The target was the lysozyme inhibitor LprI-like N-terminal domain-containing protein of Celeribacter ethanolicus, and the binder was a nanobody (VHH).

Target sequence: MSLAVLGSPVLAQEAEVDCANAMTQMDMNICAGRDYRAADEDLNLAYQNAIAVAKEWDLGLSEDLRGAEDTLREAQRAWLPYRDKVCEATGFLVRGGSMEPMIVARCLETVTRRRTEDIRAVYEMN

Starting nanobody: QVQLVESGGGLVQPGRSLRLSCAASGYTIRYSSMAWYRQAPGKQRELVASISYDGRTNYADSVKGRFTISRDNGKNTVYLQMNSLKPEDTAVYYCNVQDADYWGQGTQVTVSS

Backbone model:
Amino acid sequence: MSLAVLGSPVLAQEAEVDCANAMTQMDMNICAGRDYRAADEDLNLAYQNAIAVAKEWDLGLSEDLRGAEDTLREAQRAWLPYRDKVCEATGFLVRGGSMEPMIVARCLETVTRRRTEDIRAVYEMN
Amino acid sequence: QVQLVESGGGLVQPGRSLRLSCAASGYTIRYSSMAWYRQAPGKQRELVASISYDGRTNYADSVKGRFTISRDNGKNTVYLQMNSLKPEDTAVYYCNVQDADYWGQGTQVTVSS
Repeated sequence: MSLAVLGSPVLAQEAEVDCANAMTQMDMNICAGRDYRAADEDLNLAYQNAIAVAKEWDLGLSEDLRGAEDTLREAQRAWLPYRDKVCEATGFLVRGGSMEPMIVARCLETVTRRRTEDIRAVYEMN
Repeated sequence: QVQLVESGGGLVQPGRSLRLSCAASGYTIRYSSMAWYRQAPGKQRELVASISYDGRTNYADSVKGRFTISRDNGKNTVYLQMNSLKPEDTAVYYCNVQDADYWGQGTQVTVSS
């Protein structure tokens, strides 16, 4: 029963925002949030694959040379607060205004897509 | 130091409800996707529910309509409301920050007559 509207016409279902034609600040905020959500989901998949690849690298290493999985995990854990803080800082350009959620979400999307590219460049090279 | 601490588990009769909490410290969950997983004895860990930073939720088919994930960013906490509990819901429930593999230690839920 997530967002489905029982008994409503299909066209009235949530008045889904048309992001190609977003015109209000509220709609633009919604669209930016949607794009970041998609970027976050893509990163999660790329990261899970990269962890699996790093585990396989470790299996191919002698014990004293292992660390690929743990090092990747530590890098991701260090990256998360950076993402949050750099984008909160960017939001101060419009602090307290109706644009702030959009500015923060667009920053989150950009930083997250860049992280995904960086991960894929290393762990999806076959 | 990041900690995720689950609470609210216990032993309950079928048809009853429980509410799990996951309090995070050392990490602010506001912009992260959060999830609950569960693992029954001898089974693989499975996703139960997830919630995006802006509140969009997803559920395993086995719990749809009975479980509700929610978040309170002001309290840095994620919840799982579990209604109409069944013996099949018996498991250790774990809270997770999806993009960085932060996990709690788990809380036991046992549904038995």

The site lay on the target's helices, where basic residues (Arg37, Arg73, Arg77, Arg83) and acidic ones (Asp40, Asp84, Glu88) were mixed with aromatic and aliphatic side chains, including Tyr36, Tyr47, Leu80, Val104 and Leu108.

All structures and effects on binding were computed rather than measured, each outcome reflecting how a structure prediction model rated the interface. Residues are numbered sequentially along each chain, not by an antibody scheme. Every mutation was in the nanobody, and each variant was made from and compared with the baseline, the best design up to that point.

## Variant 1: Asp54Ala/Asp101Ser

Asp54 in CDR2 formed a salt bridge with target Arg37. Asp101 in CDR3 formed another with target Arg73 and also contacted target Tyr47 and Arg77. Predicted binding was greatly reduced, and the nanobody could not be placed reliably. Removing both acids probably cost it their attraction to the arginines.

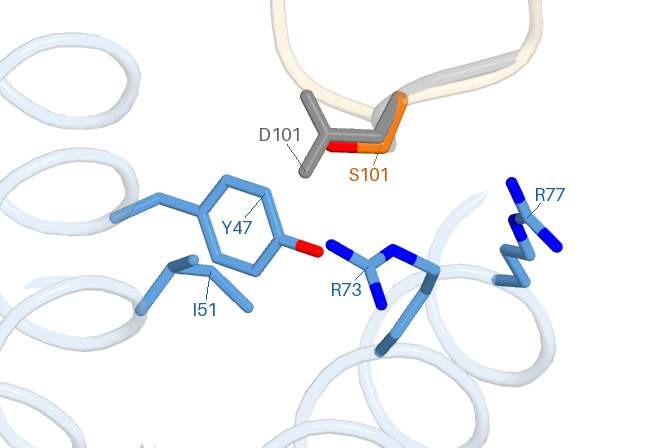
Asp101Ser overlaid on the baseline pose, with the old side chain gray, the new one orange, and target Tyr47, Arg73 and Arg77 blue. In every panel, a dashed line is a polar contact in that particular model; the text counts only contacts that most of the models share.

## Variant 2: Tyr27Leu/Ser32Phe

In CDR1, Tyr27 rested on target Leu80 and Ser32 hydrogen-bonded to target Arg83. The variant scored far below the baseline and gave no dependable binding geometry. Phenylalanine cannot make serine's side-chain hydrogen bond and may have been too bulky, although losing the tyrosine ring could also have mattered.

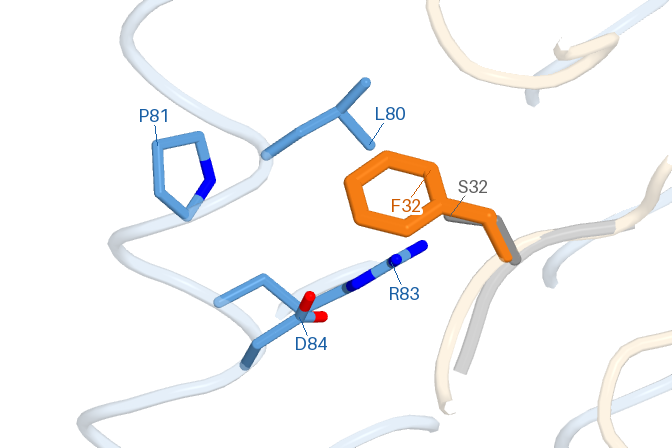
Ser32Phe overlaid on the baseline pose beside target Leu80, Arg83 and Asp84.

## Variant 3: Tyr31Ser/Ser52Glu

Tyr31 in CDR1 lay against target Asp84, Glu88, Val104 and Leu108, with backbone hydrogen bonds to target Tyr36 and Arg83. Ser52 in CDR2 touched target Arg37. The modelled interface deteriorated severely, leaving no convincing pose. Loss of the extensive aromatic packing was a plausible cause, but it was not separated from the added charge.

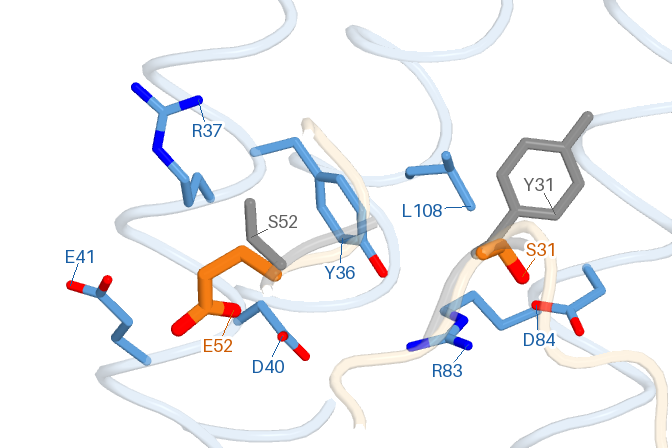
Tyr31Ser/Ser52Glu overlaid on the baseline pose near target Tyr36, Arg37, Asp84 and Leu108.

## Variant 4: Tyr53Val/Ala100Tyr

Tyr53 in CDR2 covered target Gly33 and Tyr36, while Ala100 in CDR3 sat against target Arg77 and Leu80. The pair was predicted to be strongly deleterious, and the nanobody's position became uncertain. Valine may have been too short to replace the ring, or the new tyrosine too large for its space.

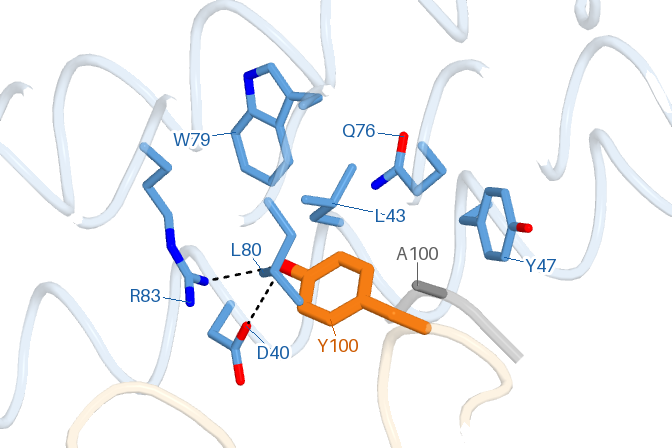
Ala100Tyr among target Tyr47, Gln76, Trp79 and Leu80.

## Variant 5: Asp101Tyr

Only Asp101, the salt-bridge partner of target Arg73, was changed. Predicted binding was much weaker. The nanobody adopted a different pose, with Tyr101 against target Leu93, Val94, Met99 and Ile103, suggesting that the aspartate had helped hold CDR3 at the original site.

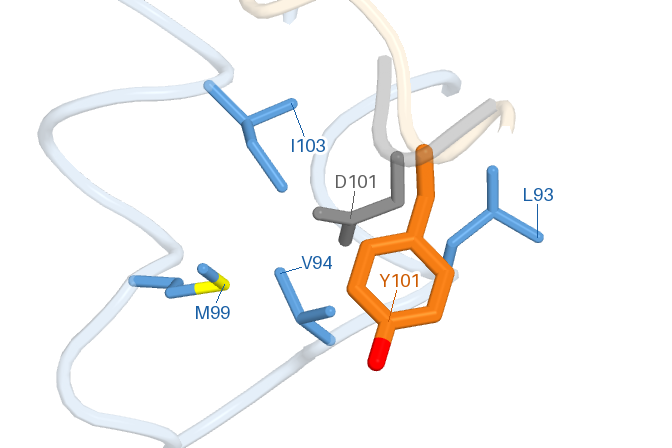
Asp101Tyr near target Leu93, Val94, Met99 and Ile103, with the baseline nanobody overlaid on the new pose.

## Variant 6: Asp101Glu

This mutation lengthened the acid facing target Tyr47, Arg73 and Arg77 by one methylene group. Predicted binding was essentially unchanged, and the baseline kept aspartate. Glu101 preserved those contacts and added a hydrogen bond to target Gln48. The charge therefore seemed more important than the exact reach.

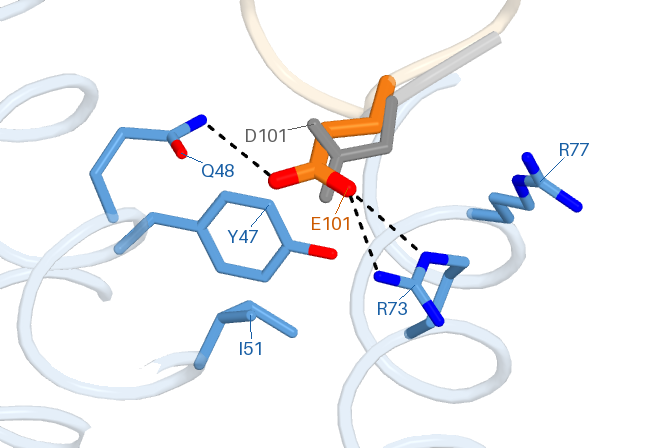
Asp101Glu beside target Tyr47, Gln48, Arg73 and Arg77.

## Variant 7: Ser33Ile/Tyr102Arg

Ser33 in CDR1 only grazed target Asp40, and Tyr102 in CDR3 leaned on target Arg77. Together the mutations sharply reduced predicted binding, and no reliable complex emerged. Arg102 may have been repelled by target Arg77, and isoleucine may have fitted poorly beside the acid.

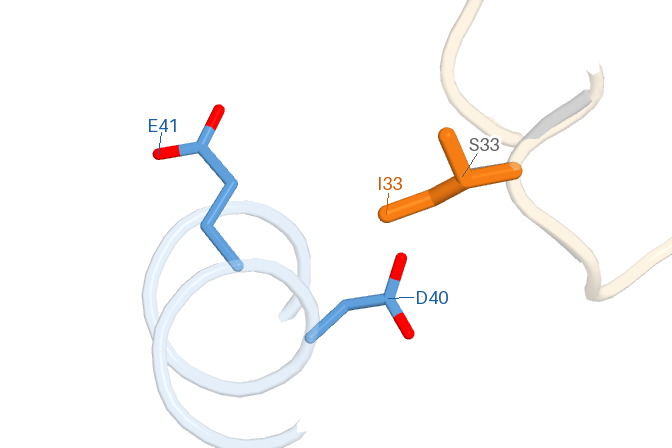
Ser33Ile overlaid on the baseline pose near target Asp40 and Glu41.

## Variant 8: Tyr31Ile/Ser32Gly

Both CDR1 residues hydrogen-bonded to target Arg83, and Tyr31 also reached target Val104 and Leu108. This variant scored far below the baseline, with no well-defined placement. Branched isoleucine probably could not reproduce the ring's packing, while glycine removed a hydroxyl and may have loosened the loop.

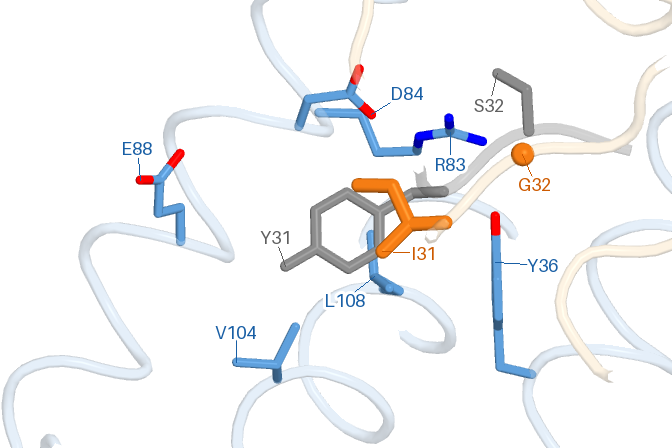
Tyr31Ile/Ser32Gly with target Tyr36, Arg83, Val104 and Leu108.

## Variant 9: Ser32Lys

Lysine replaced the serine that hydrogen-bonded to target Arg83. Predicted binding was reduced. Lys32 gained a salt bridge with target Asp84 but lay near the positive Arg83, and nanobody Tyr27 and Ala100 both lost their packing against target Leu80. Repulsion and disturbed packing apparently outweighed the new ion pair.

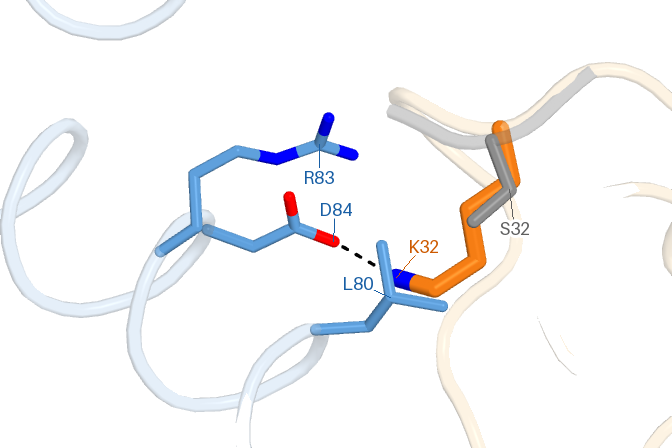
Ser32Lys beside target Leu80, Arg83 and Asp84.

## Variant 10: Asp99Asn/Asp101Asn

Asp99 in CDR3 lay near the like-charged target Asp40 and contacted target Gln76 and Leu80, while Asp101 paired with target Arg73. Converting both to amides was predicted to be highly deleterious. The pose shifted, and Asn99 hydrogen-bonded to target Asp40 and Asn44. Asn101 could not form the salt bridge, which was the likelier source of the damage.

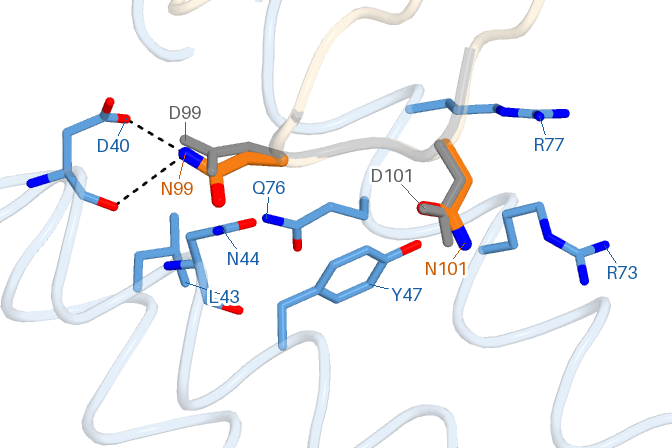
Asp99Asn/Asp101Asn with target Asp40, Asn44, Arg73 and Arg77.

## Variant 11: Tyr31Arg

The Tyr31 ring spanned acidic and aliphatic target residues, from Asp84 and Glu88 to Val104 and Leu108. With arginine there, predicted binding was weaker. Arg31 still touched target Tyr36, Asp84 and Leu108, but lost the contacts with Arg83, Glu88 and Val104. Despite the nearby acids, this patch appeared to prefer an aromatic ring to a positive charge.

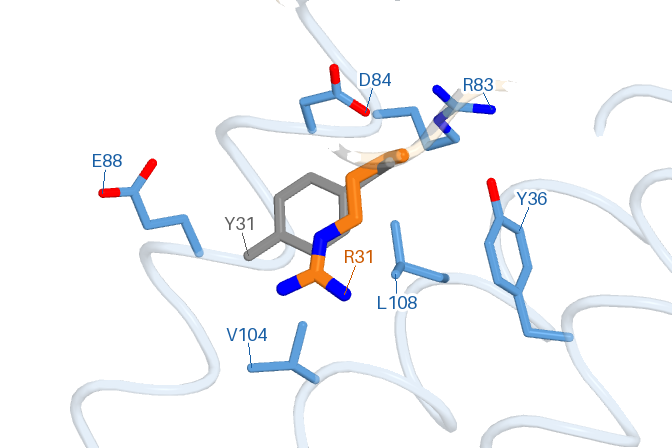
Tyr31Arg among target Asp84, Glu88, Val104 and Leu108.

## Variant 12: Ser33Arg/Tyr53Lys

Ser33 made marginal contact with target Asp40, and Tyr53 lay over target Gly33 and Tyr36. The modelled interface deteriorated greatly, and no trustworthy pose was found. Possible causes were the lost ring and the added positive charge on a surface facing several arginines.

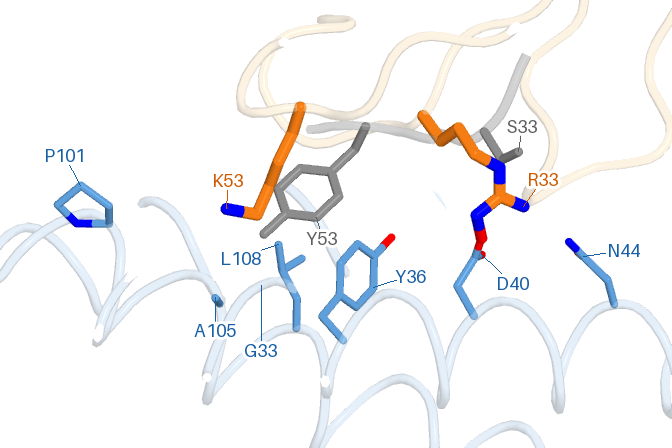
Ser33Arg/Tyr53Lys near target Gly33, Tyr36 and Asp40.

## Variant 13: Ala100Ser

Ala100 nestled against target Arg77 and Leu80 and made a backbone hydrogen bond to the arginine. The serine variant scored below the baseline. Ser100 kept the leucine contact but lost both interactions with target Arg77, suggesting that even an added hydroxyl was poorly accommodated.

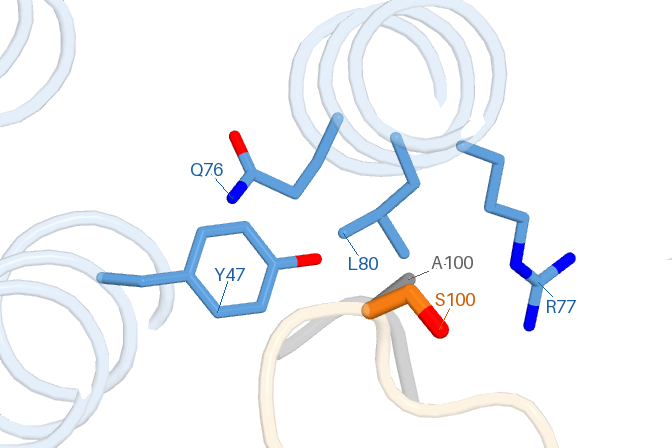
Ala100Ser beside target Gln76, Arg77 and Leu80.

## Variant 14: Ala100Gly

This mutation removed the methyl group lying against target Arg77 and Leu80. Predicted binding was improved, and Ala100Gly entered the baseline. Gly100 itself hardly touched the target, but nanobody Asp99 gained contacts with target Leu43 and Asn44. Nanobody Tyr27 gained a hydrogen bond to target Asp84, while Ser32 lost its bond to target Arg83. Glycine's small size or flexibility probably let neighbouring residues settle more favorably.

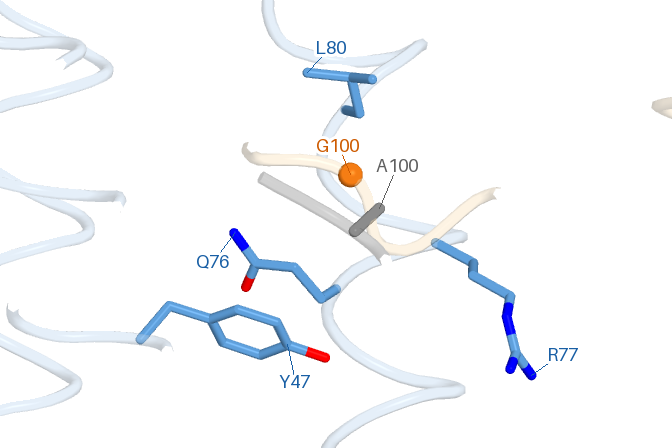
Ala100Gly beside target Gln76, Arg77 and Leu80.

## Variant 15: Thr57Lys/Gly100Leu

Thr57 in CDR2 had no persistent target contact, and Gly100 skimmed target Gln76, Arg77 and Leu80. The combination was predicted to be deleterious. Lys57 also stayed clear of the target, whereas Leu100 packed against the residues glycine had skimmed. The contacts of nanobody Tyr27 with target Asp84 and of Asp99 with target Leu43, gained with glycine, were lost. Bulk at position 100 was the likelier cause, though it was not isolated here.

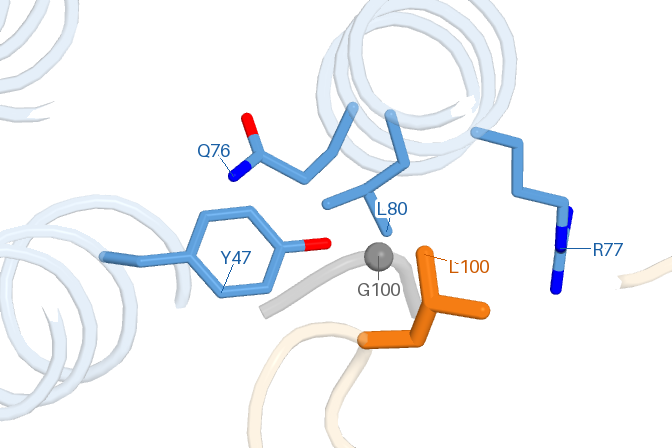
Gly100Leu beside target Gln76, Arg77 and Leu80.

## Variant 16: Ser33Tyr/Ser52Tyr

Ser33 brushed target Asp40, and Ser52 abutted target Arg37. Predicted binding became much weaker. The tyrosines reached only those same partners, while the pose shifted and nanobody Asp99 lost contact with target Leu43 and Asn44. One or both rings probably displaced the nanobody.

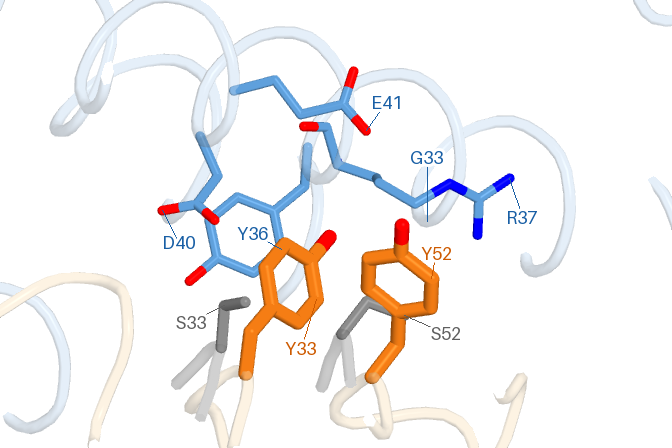
Ser33Tyr/Ser52Tyr near target Tyr36, Arg37 and Asp40.

## Variant 17: Arg56Ile/Asp99Ala

Arg56 in CDR2 lay against target Arg37, and Asp99 contacted target Asp40, Leu43, Asn44 and Gln76. The modelled interface improved, and both mutations were carried forward. Ile56 packed against target Leu11 and Arg37, while Ala99 retained only the backbone hydrogen bond to target Gln76. Nanobody Ser32 regained its bond to target Arg83, although Asp101 lost a salt bridge with target Arg77. Each mutation removed a like-charge pairing, which plausibly explained the gain, but neither was tested alone.

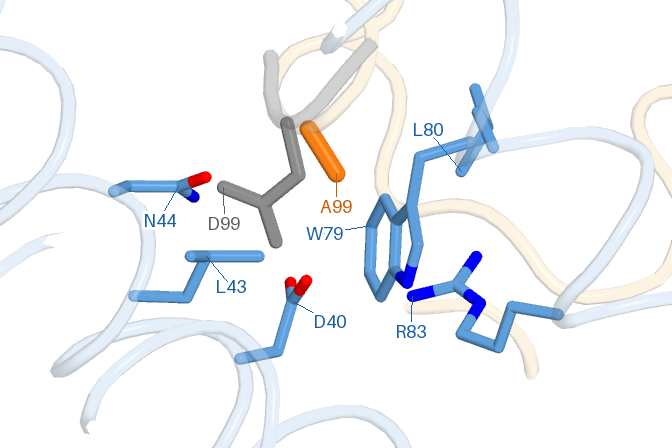
Asp99Ala among target Asp40, Leu43, Asn44 and Leu80.

## Variant 18: Asp101Gln/Tyr102Glu

In this baseline, Asp101 hydrogen-bonded to target Tyr47 and paired with target Arg73, while Tyr102 lay across target Arg77 and Leu80. The double mutation reduced predicted binding. Gln101 merely rested on target Tyr47 and Gln48, and Glu102 formed a salt bridge with target Arg77. Moving the acid along the loop apparently did not compensate for the lost ion pair and aromatic packing.

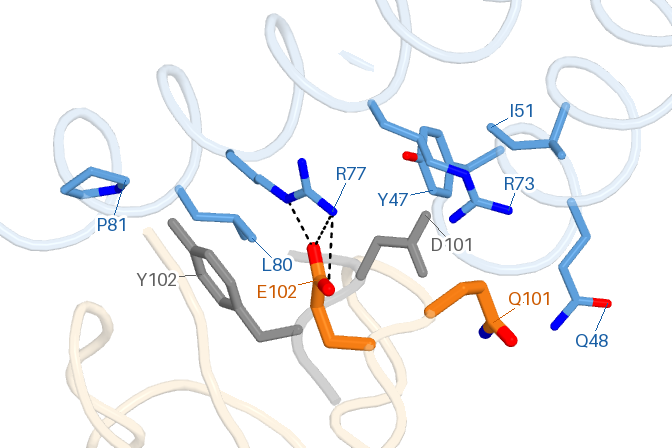
Asp101Gln/Tyr102Glu with target Tyr47, Arg73, Arg77 and Leu80.

## Final design and target preferences

The best design was variant 17, carrying Arg56Ile/Asp99Ala/Ala100Gly. It scored far above the starting nanobody, and its interface was predicted with confidence.

Final nanobody: QVQLVESGGGLVQPGRSLRLSCAASGYTIRYSSMAWYRQAPGKQRELVASISYDGITNYADSVKGRFTISRDNGKNTVYLQMNSLKPEDTAVYYCNVQAGDYWGQGTQVTVSS

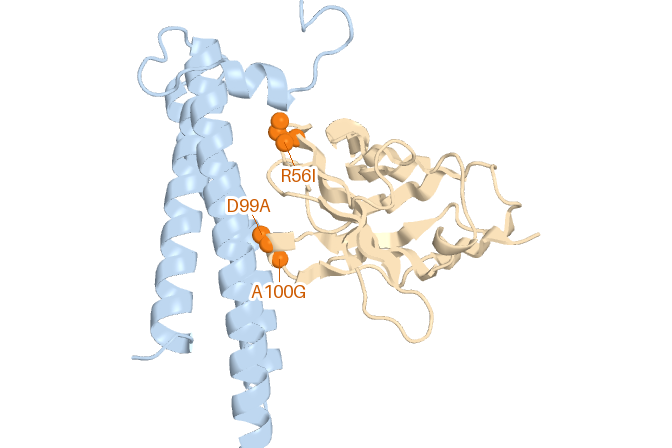
The final complex, with the target pale blue, the nanobody pale orange and the side chains changed by Arg56Ile/Asp99Ala/Ala100Gly as orange spheres.

The predictions favored an interface anchored by nanobody Tyr31, against target Asp84, Val104 and Leu108, and by aspartate or glutamate at position 101, facing target Arg73. Single mutations also supported serine over lysine at position 32 and glycine at position 100. Nanobody Tyr27, Tyr53 and Tyr102 supplied further aromatic packing, and Asp54 paired with target Arg37, although these residues were changed only in double mutants. Isoleucine at 56 and alanine at 99 were favored together over residues matching the charges of target Arg37 and Asp40.

The predictions argued against removing the anchoring ring or acid, placing like charges across the interface, and enlarging nanobody positions 32 or 100. Evidence from paired mutations suggested keeping positions 33 and 52 small as well.